Q: How does a binder grip a surface where greasy side chains lie among acidic ones that are costly to strip of water? The target is a helix-turn-helix protein from Chitinophagaceae, and the binder is a nanobody.

Target: MAKSDKQPTVKQLSDSDIDQIFSRIGKILKEKRKQMDISLDDLAYESGVSRSTLTRMLDGEDVNVRNLLKVVYSLNLSIDQVISFKK

Starting binder: QVQLVESGGGLVQAGGSLRLACIASGRTFSVAIMAWFRQAPGKEREFVAAIKLRDDSTYYGESVKGRFTISRDNAKNTVYLQMNRLKPEDTAVYFCAAKLFNSNNLYDPKRYMFWGQGTQVTVSS

Folding the sequences together gives this model.
Amino acid sequence: MAKSDKQPTVKQLSDSDIDQIFSRIGKILKEKRKQMDISLDDLAYESGVSRSTLTRMLDGEDVNVRNLLKVVYSLNLSIDQVISFKK
Amino acid sequence: QVQLVESGGGLVQAGGSLRLACIASGRTFSVAIMAWFRQAPGKEREFVAAIKLRDDSTYYGESVKGRFTISRDNAKNTVYLQMNRLKPEDTAVYFCAAKLFNSNNLYDPKRYMFWGQGTQVTVSS
Repeated sequence: MAKSDKQPTVKQLSDSDIDQIFSRIGKILKEKRKQMDISLDDLAYESGVSRSTLTRMLDGEDVNVRNLLKVVYSLNLSIDQVISFKK
Repeated sequence: QVQLVESGGGLVQAGGSLRLACIASGRTFSVAIMAWFRQAPGKEREFVAAIKLRDDSTYYGESVKGRFTISRDNAKNTVYLQMNRLKPEDTAVYFCAAKLFNSNNLYDPKRYMFWGQGTQVTVSS
């Protein structure tokens, strides 16, 4: 007789959890841009990320990791300052 | 929002040394890179040296490598340029510059957002 096929329930990140993470990313990047007093055009030029992608990112929309890394680098942040699974 | 003031310029004989200082004030916590540029009469502004403030990595123009050293004193928001074995060709106005973005393009003066007034360095033969 085989062992029980039921595995322990593994908690996964929900779509709602992920949306909250992206919302928090957008907020942190908005606050950093405000502290630096820079325009979206300046950030687009320096990061190499399009203005439309920056707008989506700062509004908390899902963007690819490559573009996130470029922006975080240009703003002189580290990834652990921007992404957290807590809260 | 960032003000930069240079000091330490002057007249020196060839082979001598000078130490420039650049004091930053204002919203300095957001500055990522500080640099020195120089401009001789009739020439374009030339990159001399830069320091990334996060990790203190340093970068030098080819004509000054091995002779000049950029450093900083974080407690005073001051960046220094130690200039050794000075040559008449080093005669120029030296400018301190700063930018808020982290960047691999350190050499283009158009990428720097804040500038000091400049300090004259004159090297006589």

A: It has to cover the hydrocarbon while leaving the charges a partner or access to water. All structures and binding outcomes here are computed, with none measured. Numbering runs sequentially along each chain, with no antibody scheme. Each candidate carries one swap in the binder and is compared with the parent, the best design so far.

Q: Binder A32, in CDR1, rests against target N76. Does A32Q compromise recognition?

A: Yes, severely, in the prediction. No reliable binding arrangement emerges, possibly because glutamine needs more room than this spot offers.

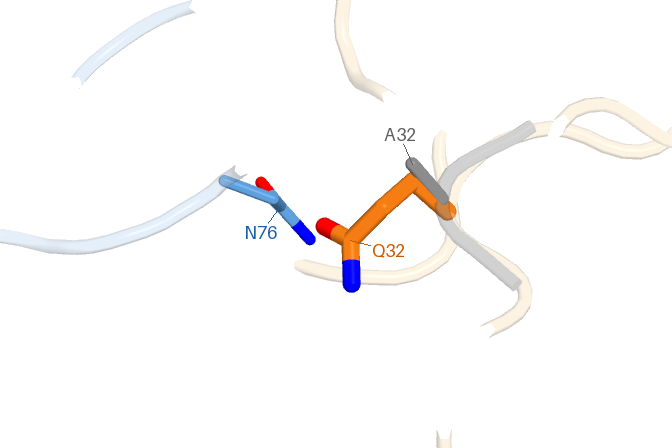
A32Q overlaid on the parent's pose near target N76, with the old side chain gray, the new one orange and target residues blue. These views use one predicted model apiece and draw its polar contacts as dashes; the text follows the consensus of the predictions, so the two can differ.

Q: F101, in CDR3, lies against target M36, I38, D42, L43, E46 and S74. Is F101I a neutral change?

A: No, it is predicted to help, and becomes the parent. Isoleucine keeps all those contacts but M36. The binder loses several contacts with target N76, while its K99 and S103 gain bonds to target E46. A more compact hydrophobic side chain may let the loop settle closer to that acid.

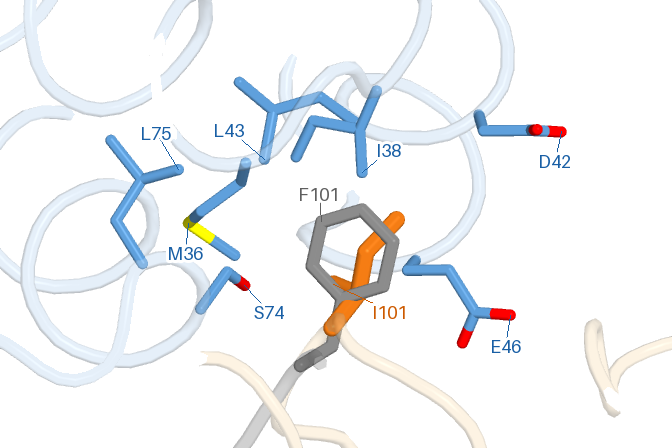
F101I with target M36, I38, D42, L43, E46, S74 and L75.

Q: R111, in CDR3, forms salt bridges with target D42 and E46 and leans on Y45. Would R111K be preferred over the parent?

A: No, the parent is predicted to bind far better. The candidate has no dependable pose, so contacts cannot explain why. Keeping the charge is evidently not enough.

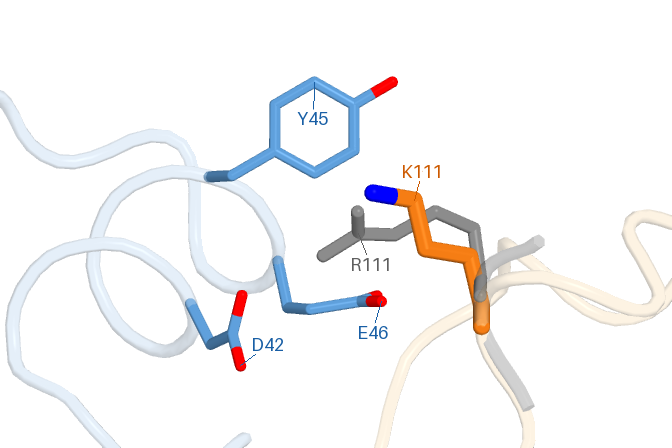
R111K with target D42, Y45 and E46.

Q: N105, in CDR3, hydrogen-bonds to target E46. Were the binder to carry N105L, how would it fare?

A: Likely better, and the swap is kept. Leucine lies against target Y45 and E46, though binder I101 loses touch with target L43. Covering the tyrosine and the glutamate's carbon stem probably repays the lost hydrogen bond.

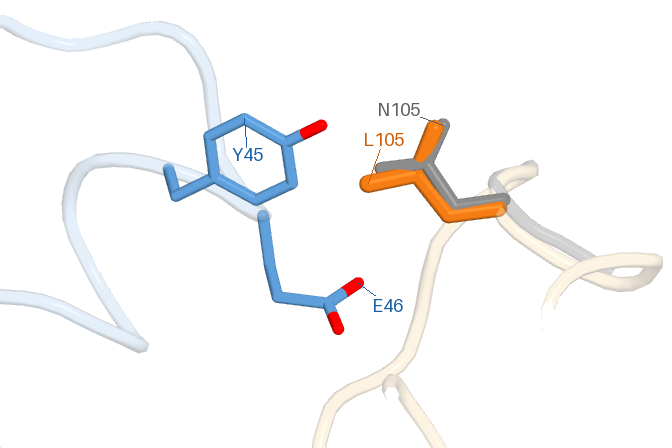
N105L with target Y45 and E46.

Q: S30, in CDR1, has no lasting contact with the target. True or false: S30L changes binding very little.

A: False; predicted binding improves greatly, making this the new parent. Leucine reaches target Q35 and M36, apparently burying surface that serine was too short to cover.

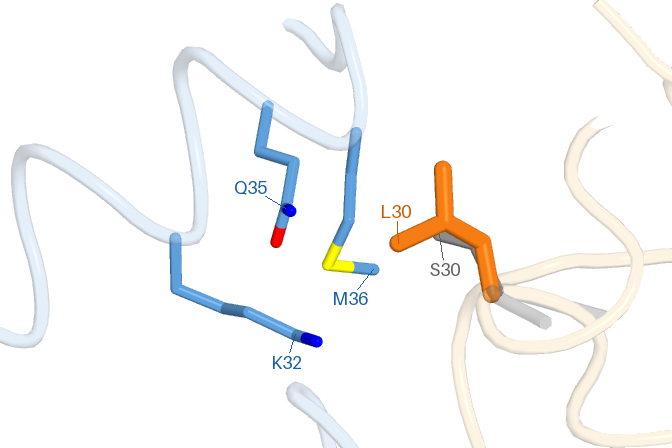
S30L with target K32, Q35 and M36.

Q: Binder R111 pairs with target D42 and E46 and rests on Y45 and E46. With R111N, would binding get stronger?

A: No, it is expected to weaken. Asparagine only grazes Y45 and E46. It may be too short to replace the salt bridges and too polar to compensate by packing.

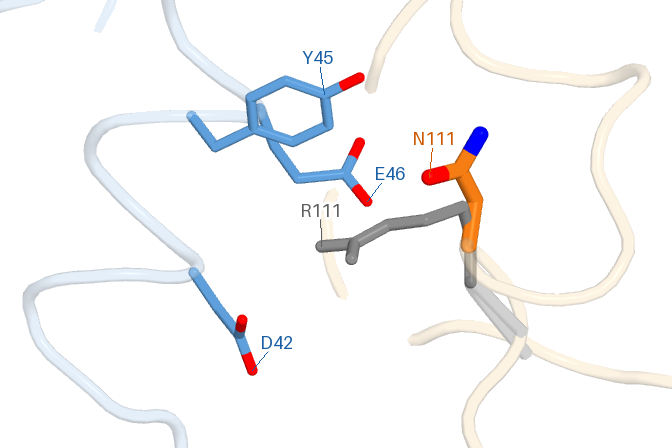
R111N with target D42, Y45 and E46.

Q: R54, in CDR2, hydrogen-bonds to the backbone of target L77. Does R54P compromise recognition?

A: Yes, modelled recognition suffers. Proline makes no sustained contact. It has no hydrogen-bond donor to offer, and its ring may also constrain the loop.

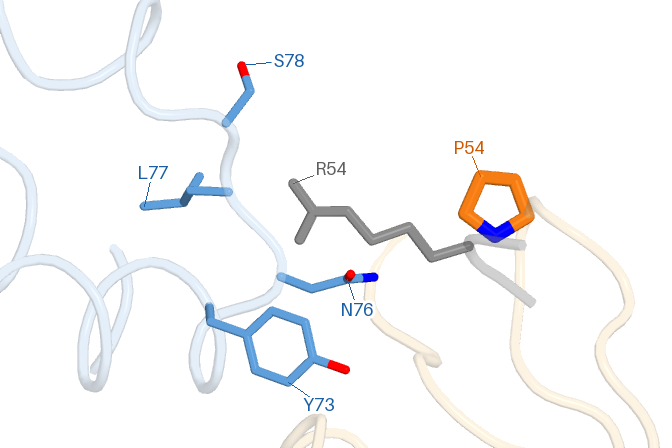
R54P with target Y73, N76, L77 and S78.

Q: Binder I101 sits against target I38, D42, E46 and S74. Is I101T neutral for binding?

A: No, it is predicted to be very detrimental. Threonine touches and hydrogen-bonds to E46 but gives up the other three, while binder A32 regains target N76. One polar bond seems a poor trade for filling this space.

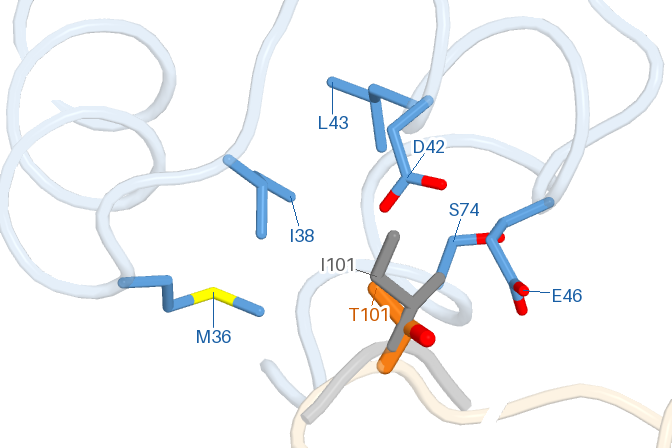
I101T with target M36, I38, D42, L43, E46 and S74.

Q: L100, in CDR3, rests on target M36. Would the L100K candidate be preferred?

A: No; neither is predicted to bind better, so leucine stays. Lysine still covers M36 and hydrogen-bonds to the backbone of target M36 and D37. Binder N102 gains a backbone bond to target S74, but binder M113 leaves target I38. The gains and losses may simply cancel.

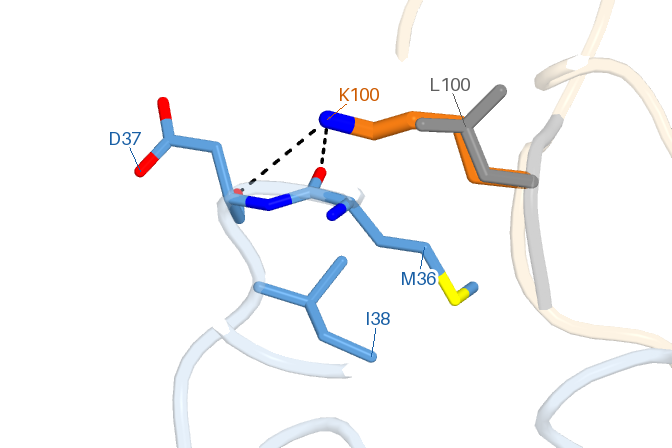
L100K with target M36, D37 and I38.

Q: S103, in CDR3, touches target E46 and hydrogen-bonds to it. How would a binder carrying S103F fare?

A: Likely far worse than the parent, with no trustworthy pose computed. Phenylalanine removes the hydroxyl and presumably crowds the acid with its ring.

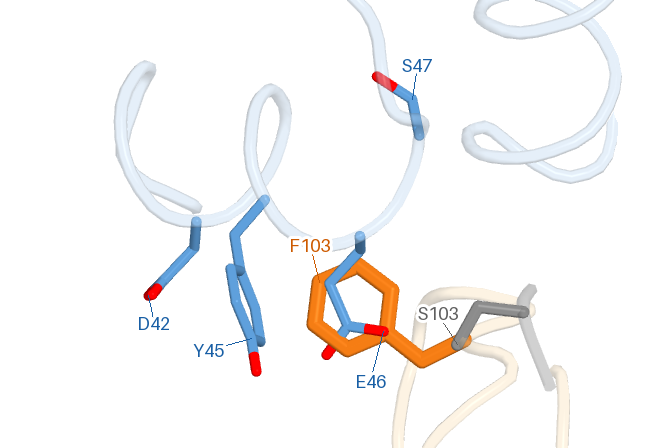
S103F overlaid on the parent's pose, with target D42, Y45, E46 and S47.

Q: Binder L105 covers target Y45 and E46. True or false: L105S makes little difference.

A: False; computed binding deteriorates. Serine hydrogen-bonds to E46, as asparagine did, but leaves Y45. Both polar residues trail leucine, suggesting that nonpolar coverage matters more here.

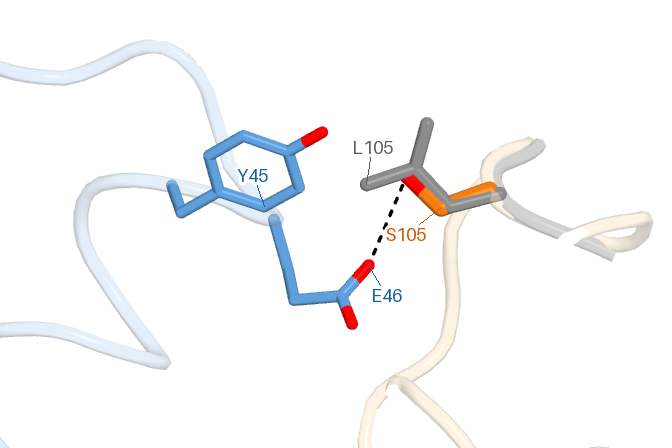
L105S with target Y45 and E46.

Q: Back at binder I101, which meets target I38, D42, E46 and S74, would I101V strengthen binding?

A: No, it is predicted to weaken sharply. Valine loses D42, and binder L30 slips off target M36. Valine is just one carbon smaller, and the larger phenylalanine also trailed isoleucine, so the fit appears to demand a particular size and shape.

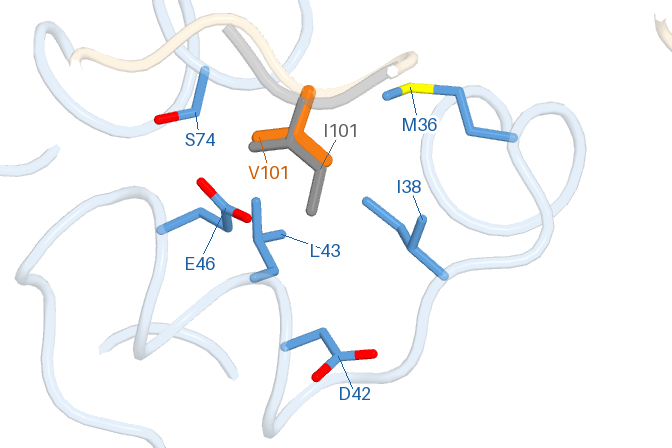
I101V with target M36, I38, D42, L43, E46 and S74.

Q: N102, in CDR3, lies against target Y73 and S74 and shares a backbone-to-backbone hydrogen bond with S74. Does N102T compromise recognition?

A: Yes, according to the prediction. Threonine keeps Y73 and the backbone bond, and adds hydrogen bonds to target S74 and N76, while binder I101 regains target L43. It no longer packs against S74, which may matter, but the contacts do not clearly explain the decline.

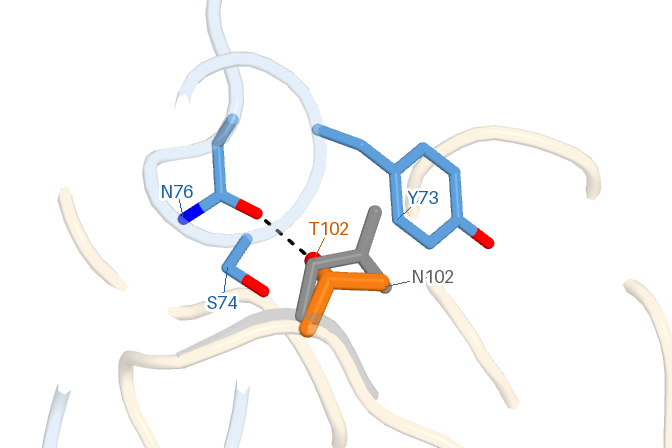
N102T with target Y73, S74 and N76.

Q: K99, in CDR3, forms a salt bridge with target E46. Is K99D a neutral change?

A: No, the predicted damage is large, and no credible pose is found. Aspartate shortens the side chain and reverses its charge, so it probably repels the acid that lysine attracted.

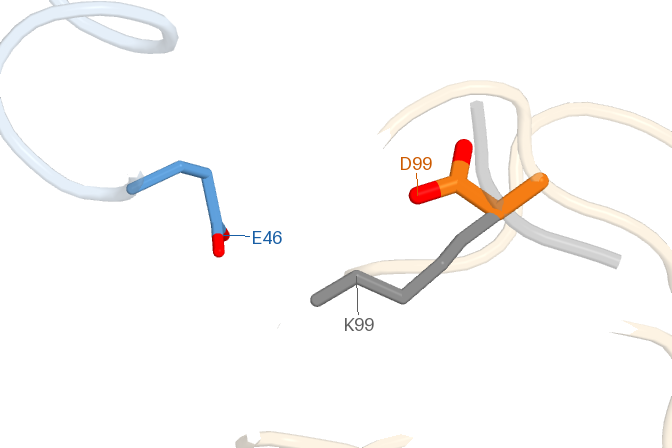
K99D with target E46.

Q: At that same bridge from binder K99 to target E46, would K99R be preferred over the parent?

A: No, the parent is expected to bind far better. Arginine keeps the bridge, and binder A32 and N102 gain contact with target N76. However, binder S103 stops packing against E46, and binder R111 loses its bridge to target D42. The bulkier head group may displace its neighbours.

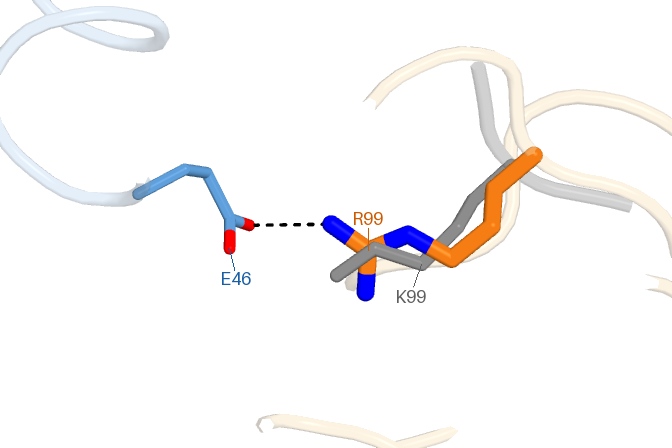
K99R with target E46.

Q: Binder R111 bridges to target D42 and E46 and touches Y45. How would R111V fare?

A: Likely on par with the parent, so arginine stays. Valine touches only E46, and binder N102 picks up target N76. The salt bridges therefore seem dispensable, though the contacts leave it unclear why valine is tolerated when lysine and asparagine are not.

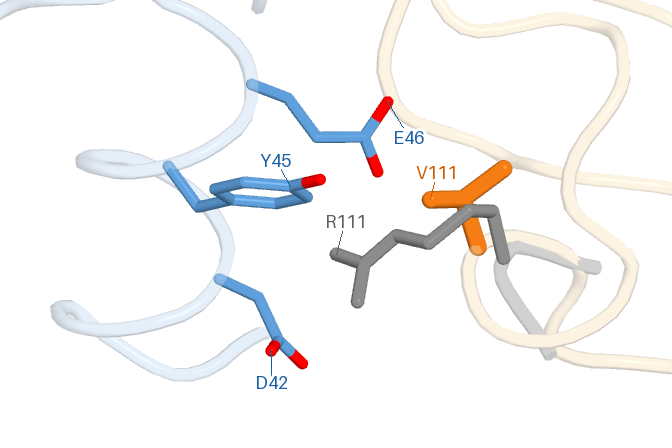
R111V with target D42, Y45 and E46.

Q: Binder L30 lies on target Q35 and M36. True or false: L30E barely alters binding.

A: False; predicted binding declines. Glutamate touches and hydrogen-bonds to Q35 but leaves M36. Binder F29 loses Q35, while binder N102 gains a backbone bond to target S74. As with serine, a polar group seems to serve this patch less well than leucine.

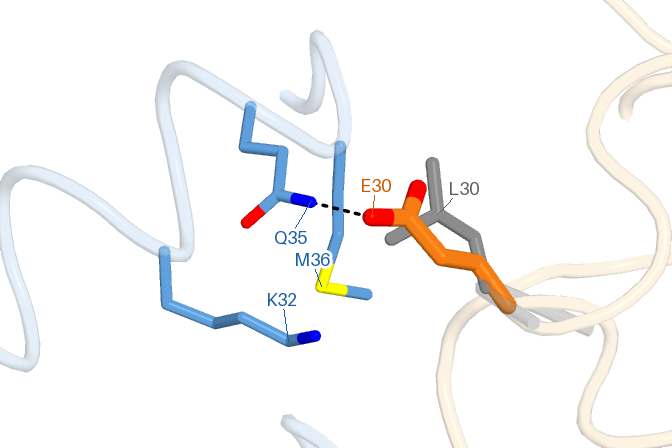
L30E with target K32, Q35 and M36.

Q: M113, in CDR3, rests against target I38. If the binder carried M113K, would binding get stronger?

A: Yes, it is predicted to, and this candidate becomes the parent. Lysine trades I38 for a salt bridge to target D37 and a hydrogen bond to that residue's backbone. Binder A32 also returns to target N76. Pairing with a previously unengaged acid plausibly outweighs the lost greasy contact.

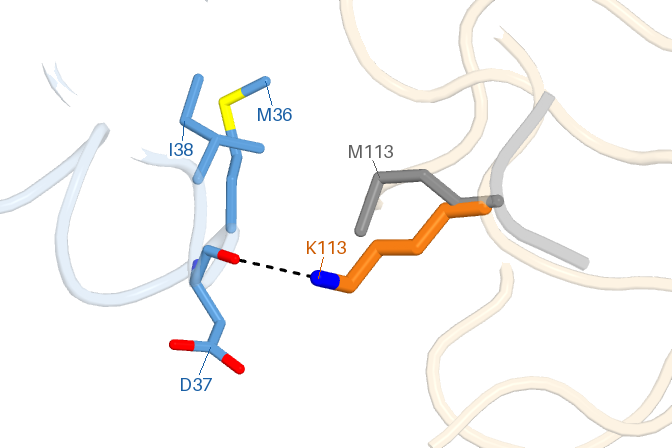
M113K with target M36, D37 and I38.

Q: Binder N102 now touches target Y73, S74 and N76, and hydrogen-bonds to the backbones of Y73 and S74. Does N102P compromise recognition?

A: Yes, heavily, as modelled. Proline still touches Y73 and S74 but makes neither bond. Binder A32, R54 and I101 also lose target N76, L77 and D42, respectively. Lacking both a backbone NH and a side-chain amide, proline probably cannot hold the loop in register.

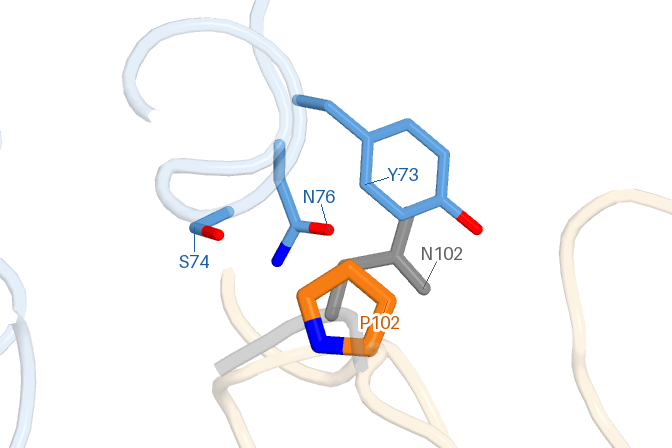
N102P with target Y73, S74 and N76.

Q: Which design comes out best overall?

A: The one carrying S30L, F101I, N105L and M113K. It has a confidently modelled interface and is predicted to bind far better than the start.

Final binder: QVQLVESGGGLVQAGGSLRLACIASGRTFLVAIMAWFRQAPGKEREFVAAIKLRDDSTYYGESVKGRFTISRDNAKNTVYLQMNRLKPEDTAVYFCAAKLINSNLLYDPKRYKFWGQGTQVTVSS

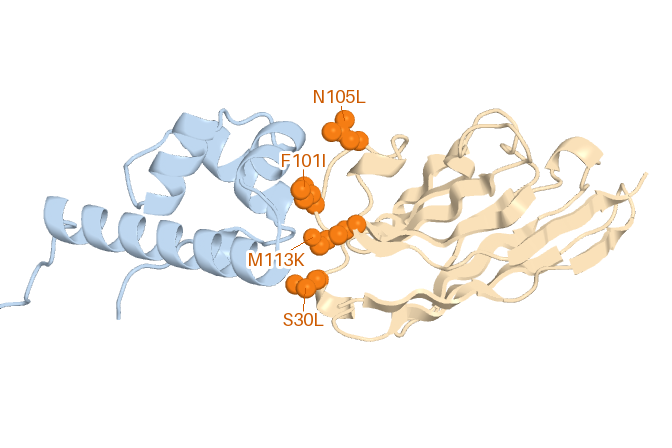
The final complex, with the target pale blue, the binder pale orange and the changed side chains as orange spheres.

Q: What does this target want from a binder?

A: The predictions favor an interface carried mainly by CDR3. At its centre, binder I101 fits against target I38, D42, E46 and S74, and binder N102 holds the backbone of target Y73 and S74. Target E46 is best served by lysine at binder position 99 and a small hydrogen-bonding serine at 103.

Around that centre, they favor leucine at binder 105 over target Y45, and at 30 beside target Q35, although its M36 contact is absent from the final model. Binder K113 supplies a positive charge for target D37, and binder R54 a donor for the backbone of target L77. Binder position 100 accepts leucine or lysine, and 111 arginine or valine.

They disfavor extra bulk at binder 32 and 103, proline at 54 and 102, an acid at 99, and polar replacements at 30, 101 and 105. Even conservative swaps need care, since K99R, R111K and I101V all bring large predicted losses.